# Side-chain swaps in a minibinder against a gamma-butyrobetaine hydroxylase-like domain

The starting design was an 84-residue helical minibinder, modelled with its second and fourth helices against a bacterial gamma-butyrobetaine hydroxylase-like N-terminal domain-containing protein. Every structure and binding outcome described here was computed rather than measured.

Target sequence: MPSVSPQTIDAPDARTVRILWRDAHESRYSSRFLRLSCPCAACVNEWTGERTIRPEEVPDDVRPVSWHLVGNYALSLGFSDGHDTGIYSFELLRNLCPCPACHPSSR

Starting design: NELERKLEILRLLLEMIKMSNEMIERPNVSEKSKMYFRIVKSEIRRYLKDIENFDDATAQDMLDFYEYFQGRFIKYLEEVKAEQ

Binder helix 2 ran along the target loop spanning Pro39 to Glu46 and also reached target Tyr73, Thr85 and Ile87. Helix 4 covered the target's strand residues Val70, Tyr73, Ser76 and Ile87 with aromatic side chains, and placed binder Arg72 against target Asp84. Each mutant was made from, and compared with, the best design up to that point, called the working design.

## Helices 2 and 4 along the target's strands and loops

The Y68T swap in helix 4 sharply reduced predicted binding. Binder Tyr68 had lain across target Val70, Ser76 and Ile87 and hydrogen-bonded to Ser76, whereas the mutant could not be placed reliably on the target. Threonine keeps a hydroxyl but is probably too short to cover this largely nonpolar patch.

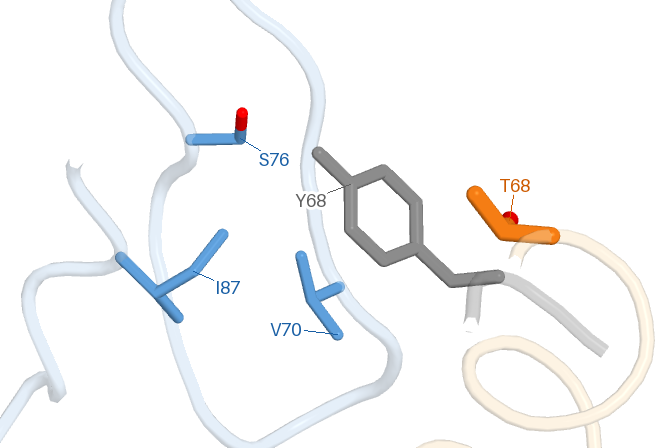
Y68T laid onto the earlier pose, with the old side chain in gray, the new one in orange, and target Val70, Ser76 and Ile87 in blue. These views use one predicted model apiece and draw its polar contacts as dashes; only those that persist from model to model count as bonds in the text.

R45P, in helix 2, scored far below the working design. Binder Arg45 had only grazed target Glu46, yet no dependable binding mode remained. Proline lacks the backbone NH that a helix needs, so distortion of this contact-bearing helix is a likelier cause than the loss of arginine.

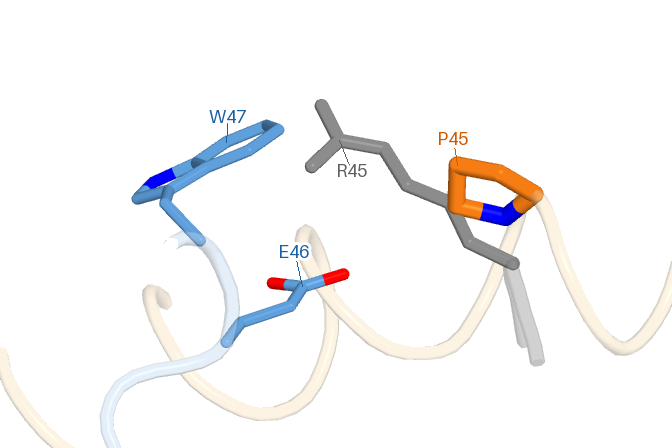
R45P laid onto the earlier pose, beside target Glu46 and Trp47.

With R72Y in helix 4, the design became a much poorer predicted binder. Binder Arg72 had formed a salt bridge with target Asp84 and a hydrogen bond to its backbone. The mutant's placement was uncertain, plausibly because a neutral, rigid ring cannot stand in for a flexible, positively charged hydrogen-bond donor.

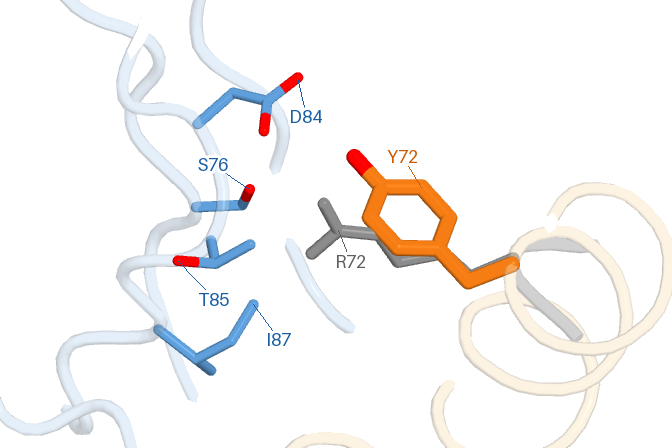
R72Y with target Ser76, Asp84, Thr85 and Ile87.

Y68N came out far behind in the prediction. No trustworthy arrangement replaced the tyrosine's contacts with target Val70, Ser76 and Ile87. Asparagine, like threonine, can form hydrogen bonds, which suggests that a polar group alone is not enough at this position.

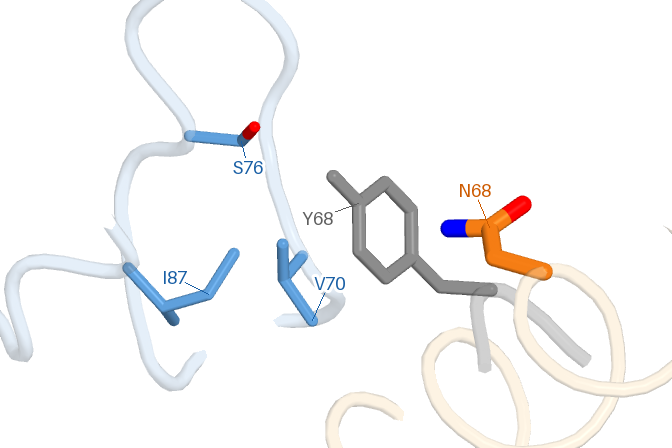
Y68N superimposed on the earlier pose, facing target Val70, Ser76 and Ile87.

The helix 2 swap Y47Q was expected to reduce affinity greatly. Binder Tyr47 had rested against target Tyr73, and with glutamine the complex was poorly defined. A flexible amide presumably offers the target's ring much less packing surface than another aromatic ring does.

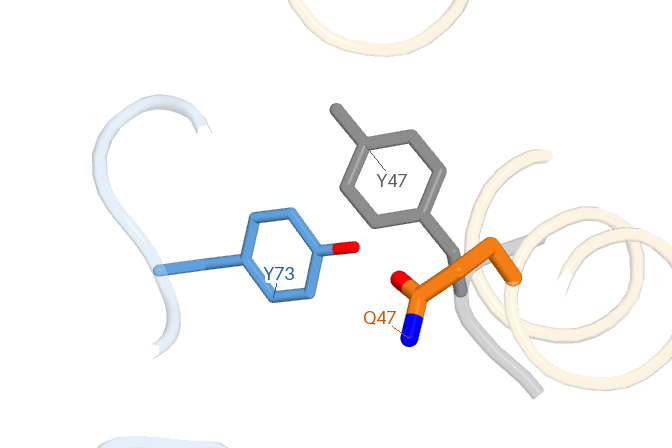
Y47Q next to target Tyr73.

A mutant combining Y47V, Y68V and Y76S also scored far below the working design. Binder Tyr47 had met target Tyr73, binder Tyr68 had covered the strand patch, and binder Tyr76 in helix 4 had brushed target Thr85. Without these rings there was no reliable pose. This agreed with the single swaps at 47 and 68, although the share of each change could not be separated.

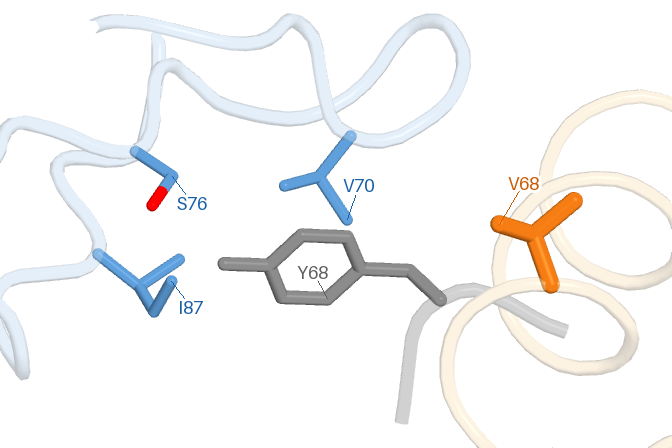
Y68V laid onto the earlier pose, with target Val70, Ser76 and Ile87.

Together, E31S and K49S in helix 2 and Q70L in helix 4 strongly reduced predicted binding. None of the original residues had touched the target consistently, so the contacts do not explain why the mutant lacked a settled position. Serine is a weaker helix former than glutamate or lysine, making a less stable helix 2 one possibility.

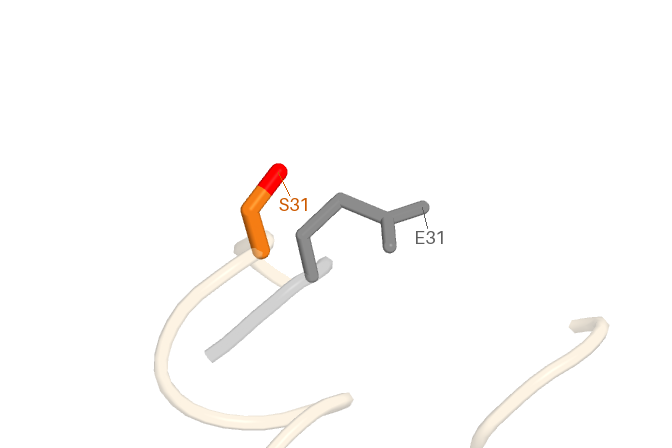
E31S, with no target residue near enough to be drawn.

E43V, R46K and Y47M, all in helix 2, gave a far poorer predicted binder. Binder Glu43 had leaned on target Ile87, and binder Tyr47 on target Tyr73. Between them, binder Arg46 had lain against target Pro39 and hydrogen-bonded to the backbone there and at Ile87. The mutant had no credible placement. Losing the ring at 47 might have been sufficient, but the other swaps may have contributed.

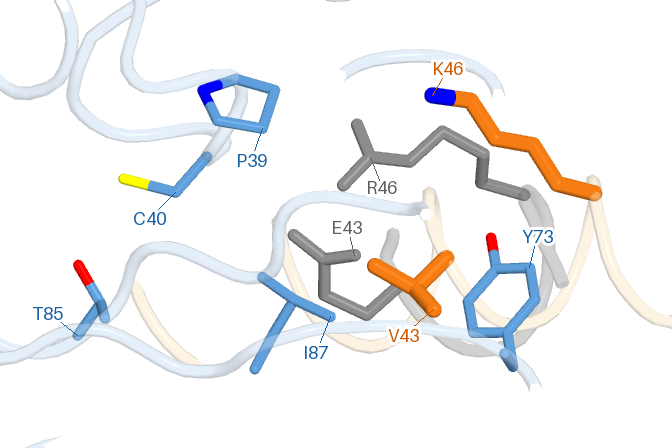
R46K and E43V laid onto the earlier pose, among target Pro39, Cys40, Tyr73, Thr85 and Ile87.

## The rim around helix 3 and the central contacts

I51V, in helix 3, left predicted binding essentially unchanged and was not kept. Neither isoleucine nor the smaller valine made lasting contact with the target. Hydrogen bonds from binder Ser42 to target Glu46 and from binder Arg46 to the backbone of target Ile87 disappeared, suggesting that they contributed little.

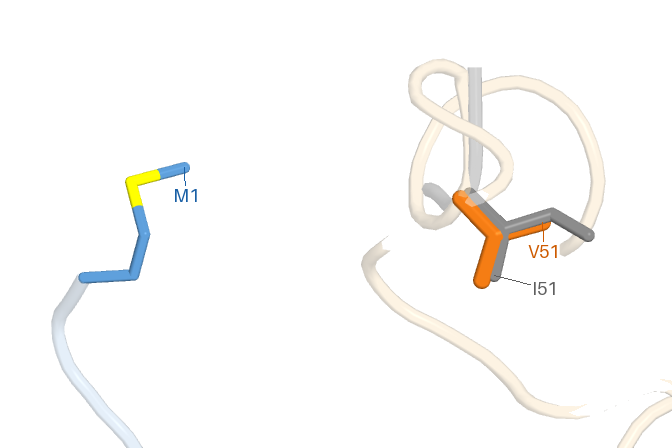
I51V with target Met1.

D50P, in the loop after helix 2, improved predicted binding, and this mutant became the working design. Binder Asp50 had touched and hydrogen-bonded to target Tyr73, while proline made no persistent contact. The hydrogen bonds lost with I51V were lost here too, so the contacts do not account for the gain. Proline restricts the backbone and may have steadied the turn into helix 3.

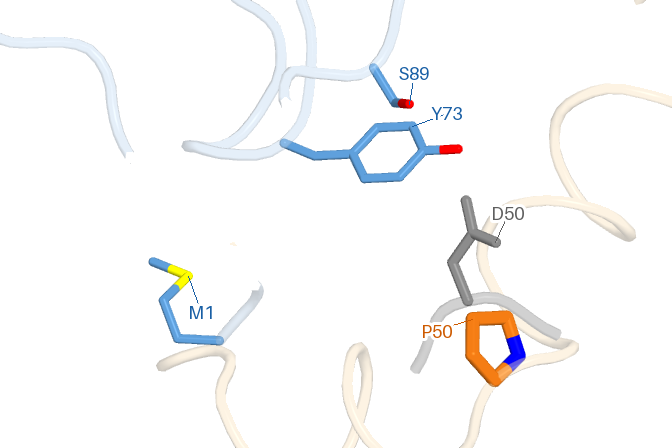
D50P with target Met1, Tyr73 and Ser89.

Adding D56F in helix 3 put the mutant far behind the new working design. Binder Asp56 had made no regular contact, whereas phenylalanine settled against target Met1, and the hydrogen bond from binder Ser42 to target Glu46 returned. These added contacts leave the loss unexplained, though trading a charge for a bulky nonpolar ring may have disturbed the binder itself.

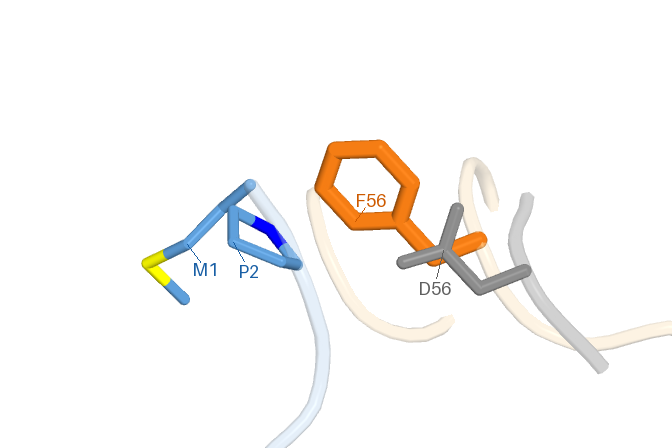
D56F beside target Met1 and Pro2.

The combination of I39L, Y68S and R72H was expected to reduce affinity severely. Binder Ile39 in helix 2 had fitted against target Cys40, Ala41 and Thr85, while binder Tyr68 and Arg72 had held the strand patch and target Asp84, respectively. The mutant could not be positioned with confidence. Because 68 and 72 were already sensitive to single swaps, this says little about leucine at 39.

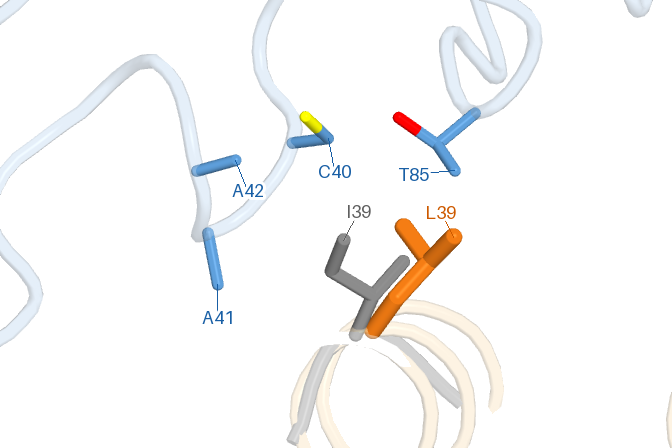
I39L superimposed on the earlier pose, with target Cys40, Ala41, Ala42 and Thr85.

E52L, in helix 3, scored far below the working design. Neither side chain engaged the target steadily, so the contacts offer no explanation. As with D56F, an acidic residue on this helix had become hydrophobic, which may indicate that polarity here supports the binder's fold.

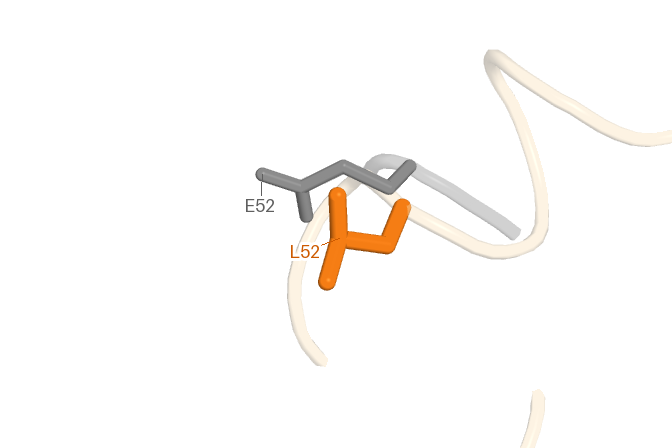
E52L, with no target residue close enough to appear.

Y68F came out ahead in the prediction and was carried forward alongside D50P. Phenylalanine preserved the packing against target Val70, Ser76 and Ile87 but gave up the hydrogen bond to Ser76. Binder Arg72 now bonded to that serine and lost its salt bridge with target Asp84. Set beside the threonine and asparagine mutants, this implies that the ring was the useful part of tyrosine and the hydroxyl was dispensable.

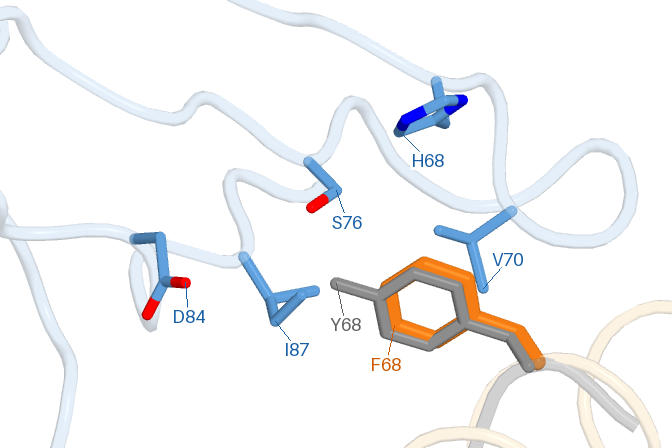
Y68F among target His68, Val70, Ser76, Asp84 and Ile87.

## The helix 2 face and its neighbours

Predicted binding was about the same after E43D and R46Y in helix 2 and D64E in helix 4, so the working design was retained. Binder Asp43 met target Ile87 as glutamate had. Binder Tyr46 lost the arginine's hydrogen bond to the backbone of target Pro39 and only skimmed target Tyr73, while either acid at 64 lay just within reach of target Gly71. Arginine at 46 thus seemed replaceable in this setting, although opposing effects could have cancelled.

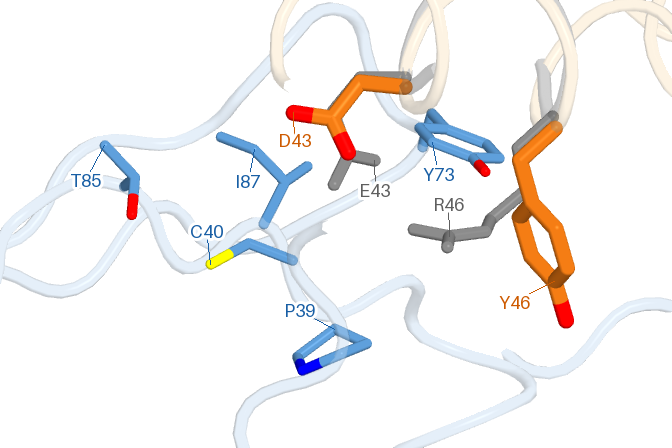
E43D and R46Y with target Pro39, Cys40, Tyr73, Thr85 and Ile87.

K41R and E43D in helix 2, with F69M in helix 4, produced a better predicted binder, and all three entered the working design. Binder Lys41 had lacked a stable partner, but arginine formed a salt bridge with target Glu46, as did binder Arg45. Binder Asp43 stayed against target Ile87, which Met69 touched more lightly than Phe69 had. Elsewhere, binder Asp61 gained a hydrogen bond to target Asn72, and binder Arg46 exchanged its hydrogen bond to the backbone of target Pro39 for packing. Charge pairing around Glu46 is a plausible source of the gain, but no swap was tested alone.

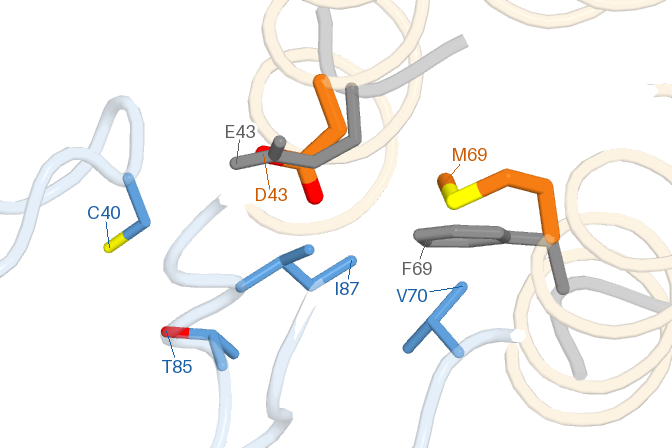
E43D and F69M with target Cys40, Val70, Thr85 and Ile87.

The mutant carrying R38Y, I39W and D56F fell far behind in the prediction. Binder Ile39 had nestled among target Cys40, Ala41 and Thr85. Binder Arg38 had only marginal contact with target Ala41 and Glu46, as did binder Asp56 with target Met1. No convincing complex emerged after the swaps. Tryptophan may be too large for the space at 39, but D56F had already been costly alone.

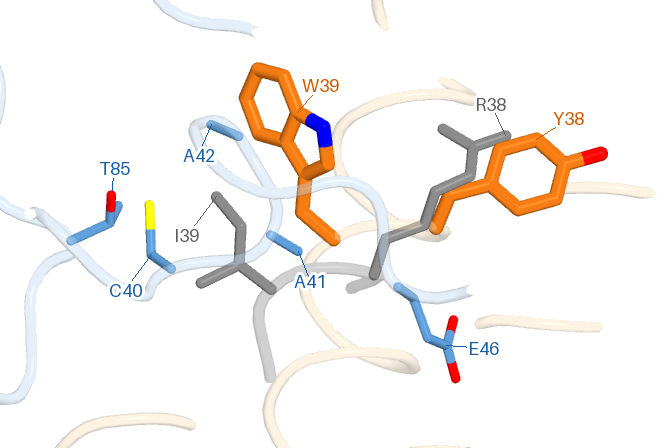
I39W and R38Y near target Cys40, Ala41, Ala42, Glu46 and Thr85.

M35V and R46W in helix 2, with D61N in helix 4, greatly reduced predicted binding. Valine kept the methionine's contact with target Ala42. Tryptophan gave up the arginine's packing on target Pro39 and scarcely reached target Tyr73. Asparagine lost the aspartate's hydrogen bond and close fit to target Asn72, merely brushing it and Gly71. The loosening at 46, at 61 or at both could explain the drop.

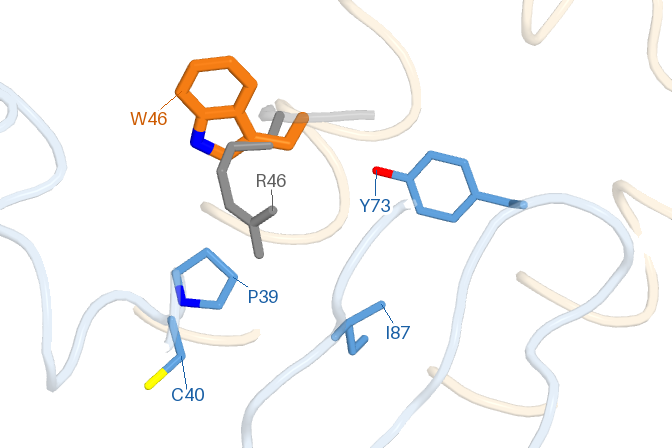
R46W with target Pro39, Cys40, Tyr73 and Ile87.

L13F in helix 1, with M35R and Y47F in helix 2, scored below the working design and was not adopted. Binder position 13 had no sustained contact before or after, and Arg35 made only glancing contact with target Ala42, where methionine had packed. Binder Phe47 still met target Tyr73, and binder Phe65 gained contact with target Ile87. A charged side chain may suit the small nonpolar alanine poorly, though either phenylalanine swap could also have been responsible.

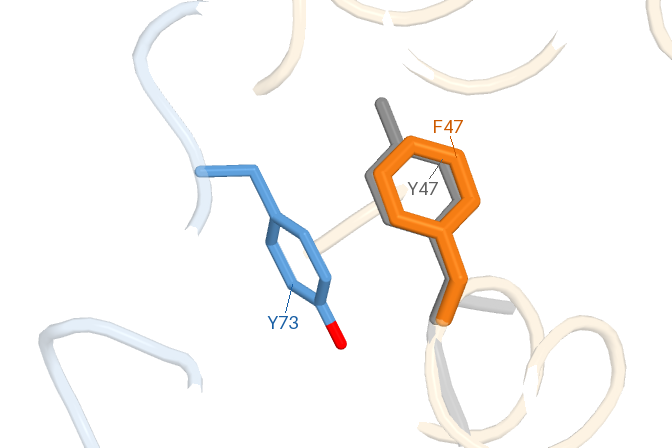
Y47F against target Tyr73.

## The interface as a whole

The best design overall carried K41R, E43D, D50P, Y68F and F69M. It was a far better predicted binder than the starting design, and its interface was modelled with confidence.

Final design: NELERKLEILRLLLEMIKMSNEMIERPNVSEKSKMYFRIVRSDIRRYLKPIENFDDATAQDMLDFYEFMQGRFIKYLEEVKAEQ

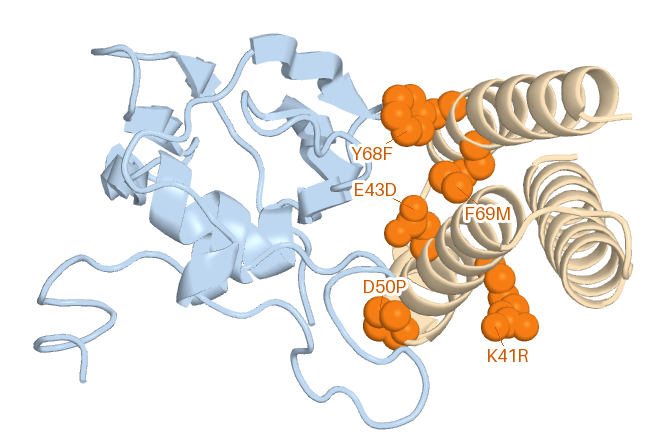
The final complex, with the target in pale blue, the binder in pale orange, and side chains that differ from the start as orange spheres.

The predictions favor aromatic cover of this target's strands. The clearest preference was at binder position 68, over target Val70, Ser76 and Ile87, where phenylalanine ranked above tyrosine and small polar residues ranked far below. Tyrosine at binder position 47 was favored against target Tyr73, which binder Phe65 also contacted.

Along the target's loops, the predictions favor charged side chains alongside nonpolar packing. Binder Arg72 hydrogen-bonded to target Ser76 and the backbone of Asp84 and Thr85, and tyrosine was a poor substitute. Evidence for the other positions came only from combined swaps. It supports binder arginines at 41 and 45 facing target Glu46, aspartate at 61 facing target Asn72, and binder Met35 and Ile39 against the target stretch from Cys40 to Ala42.

Proline was favored in the binder's loop at 50 but strongly disfavored within helix 2 at 45. The predictions also argue against removing the rings at 47 and 68, and against replacing the helix 3 acids at 52 and 56 with hydrophobic residues, even where that adds a contact with the target.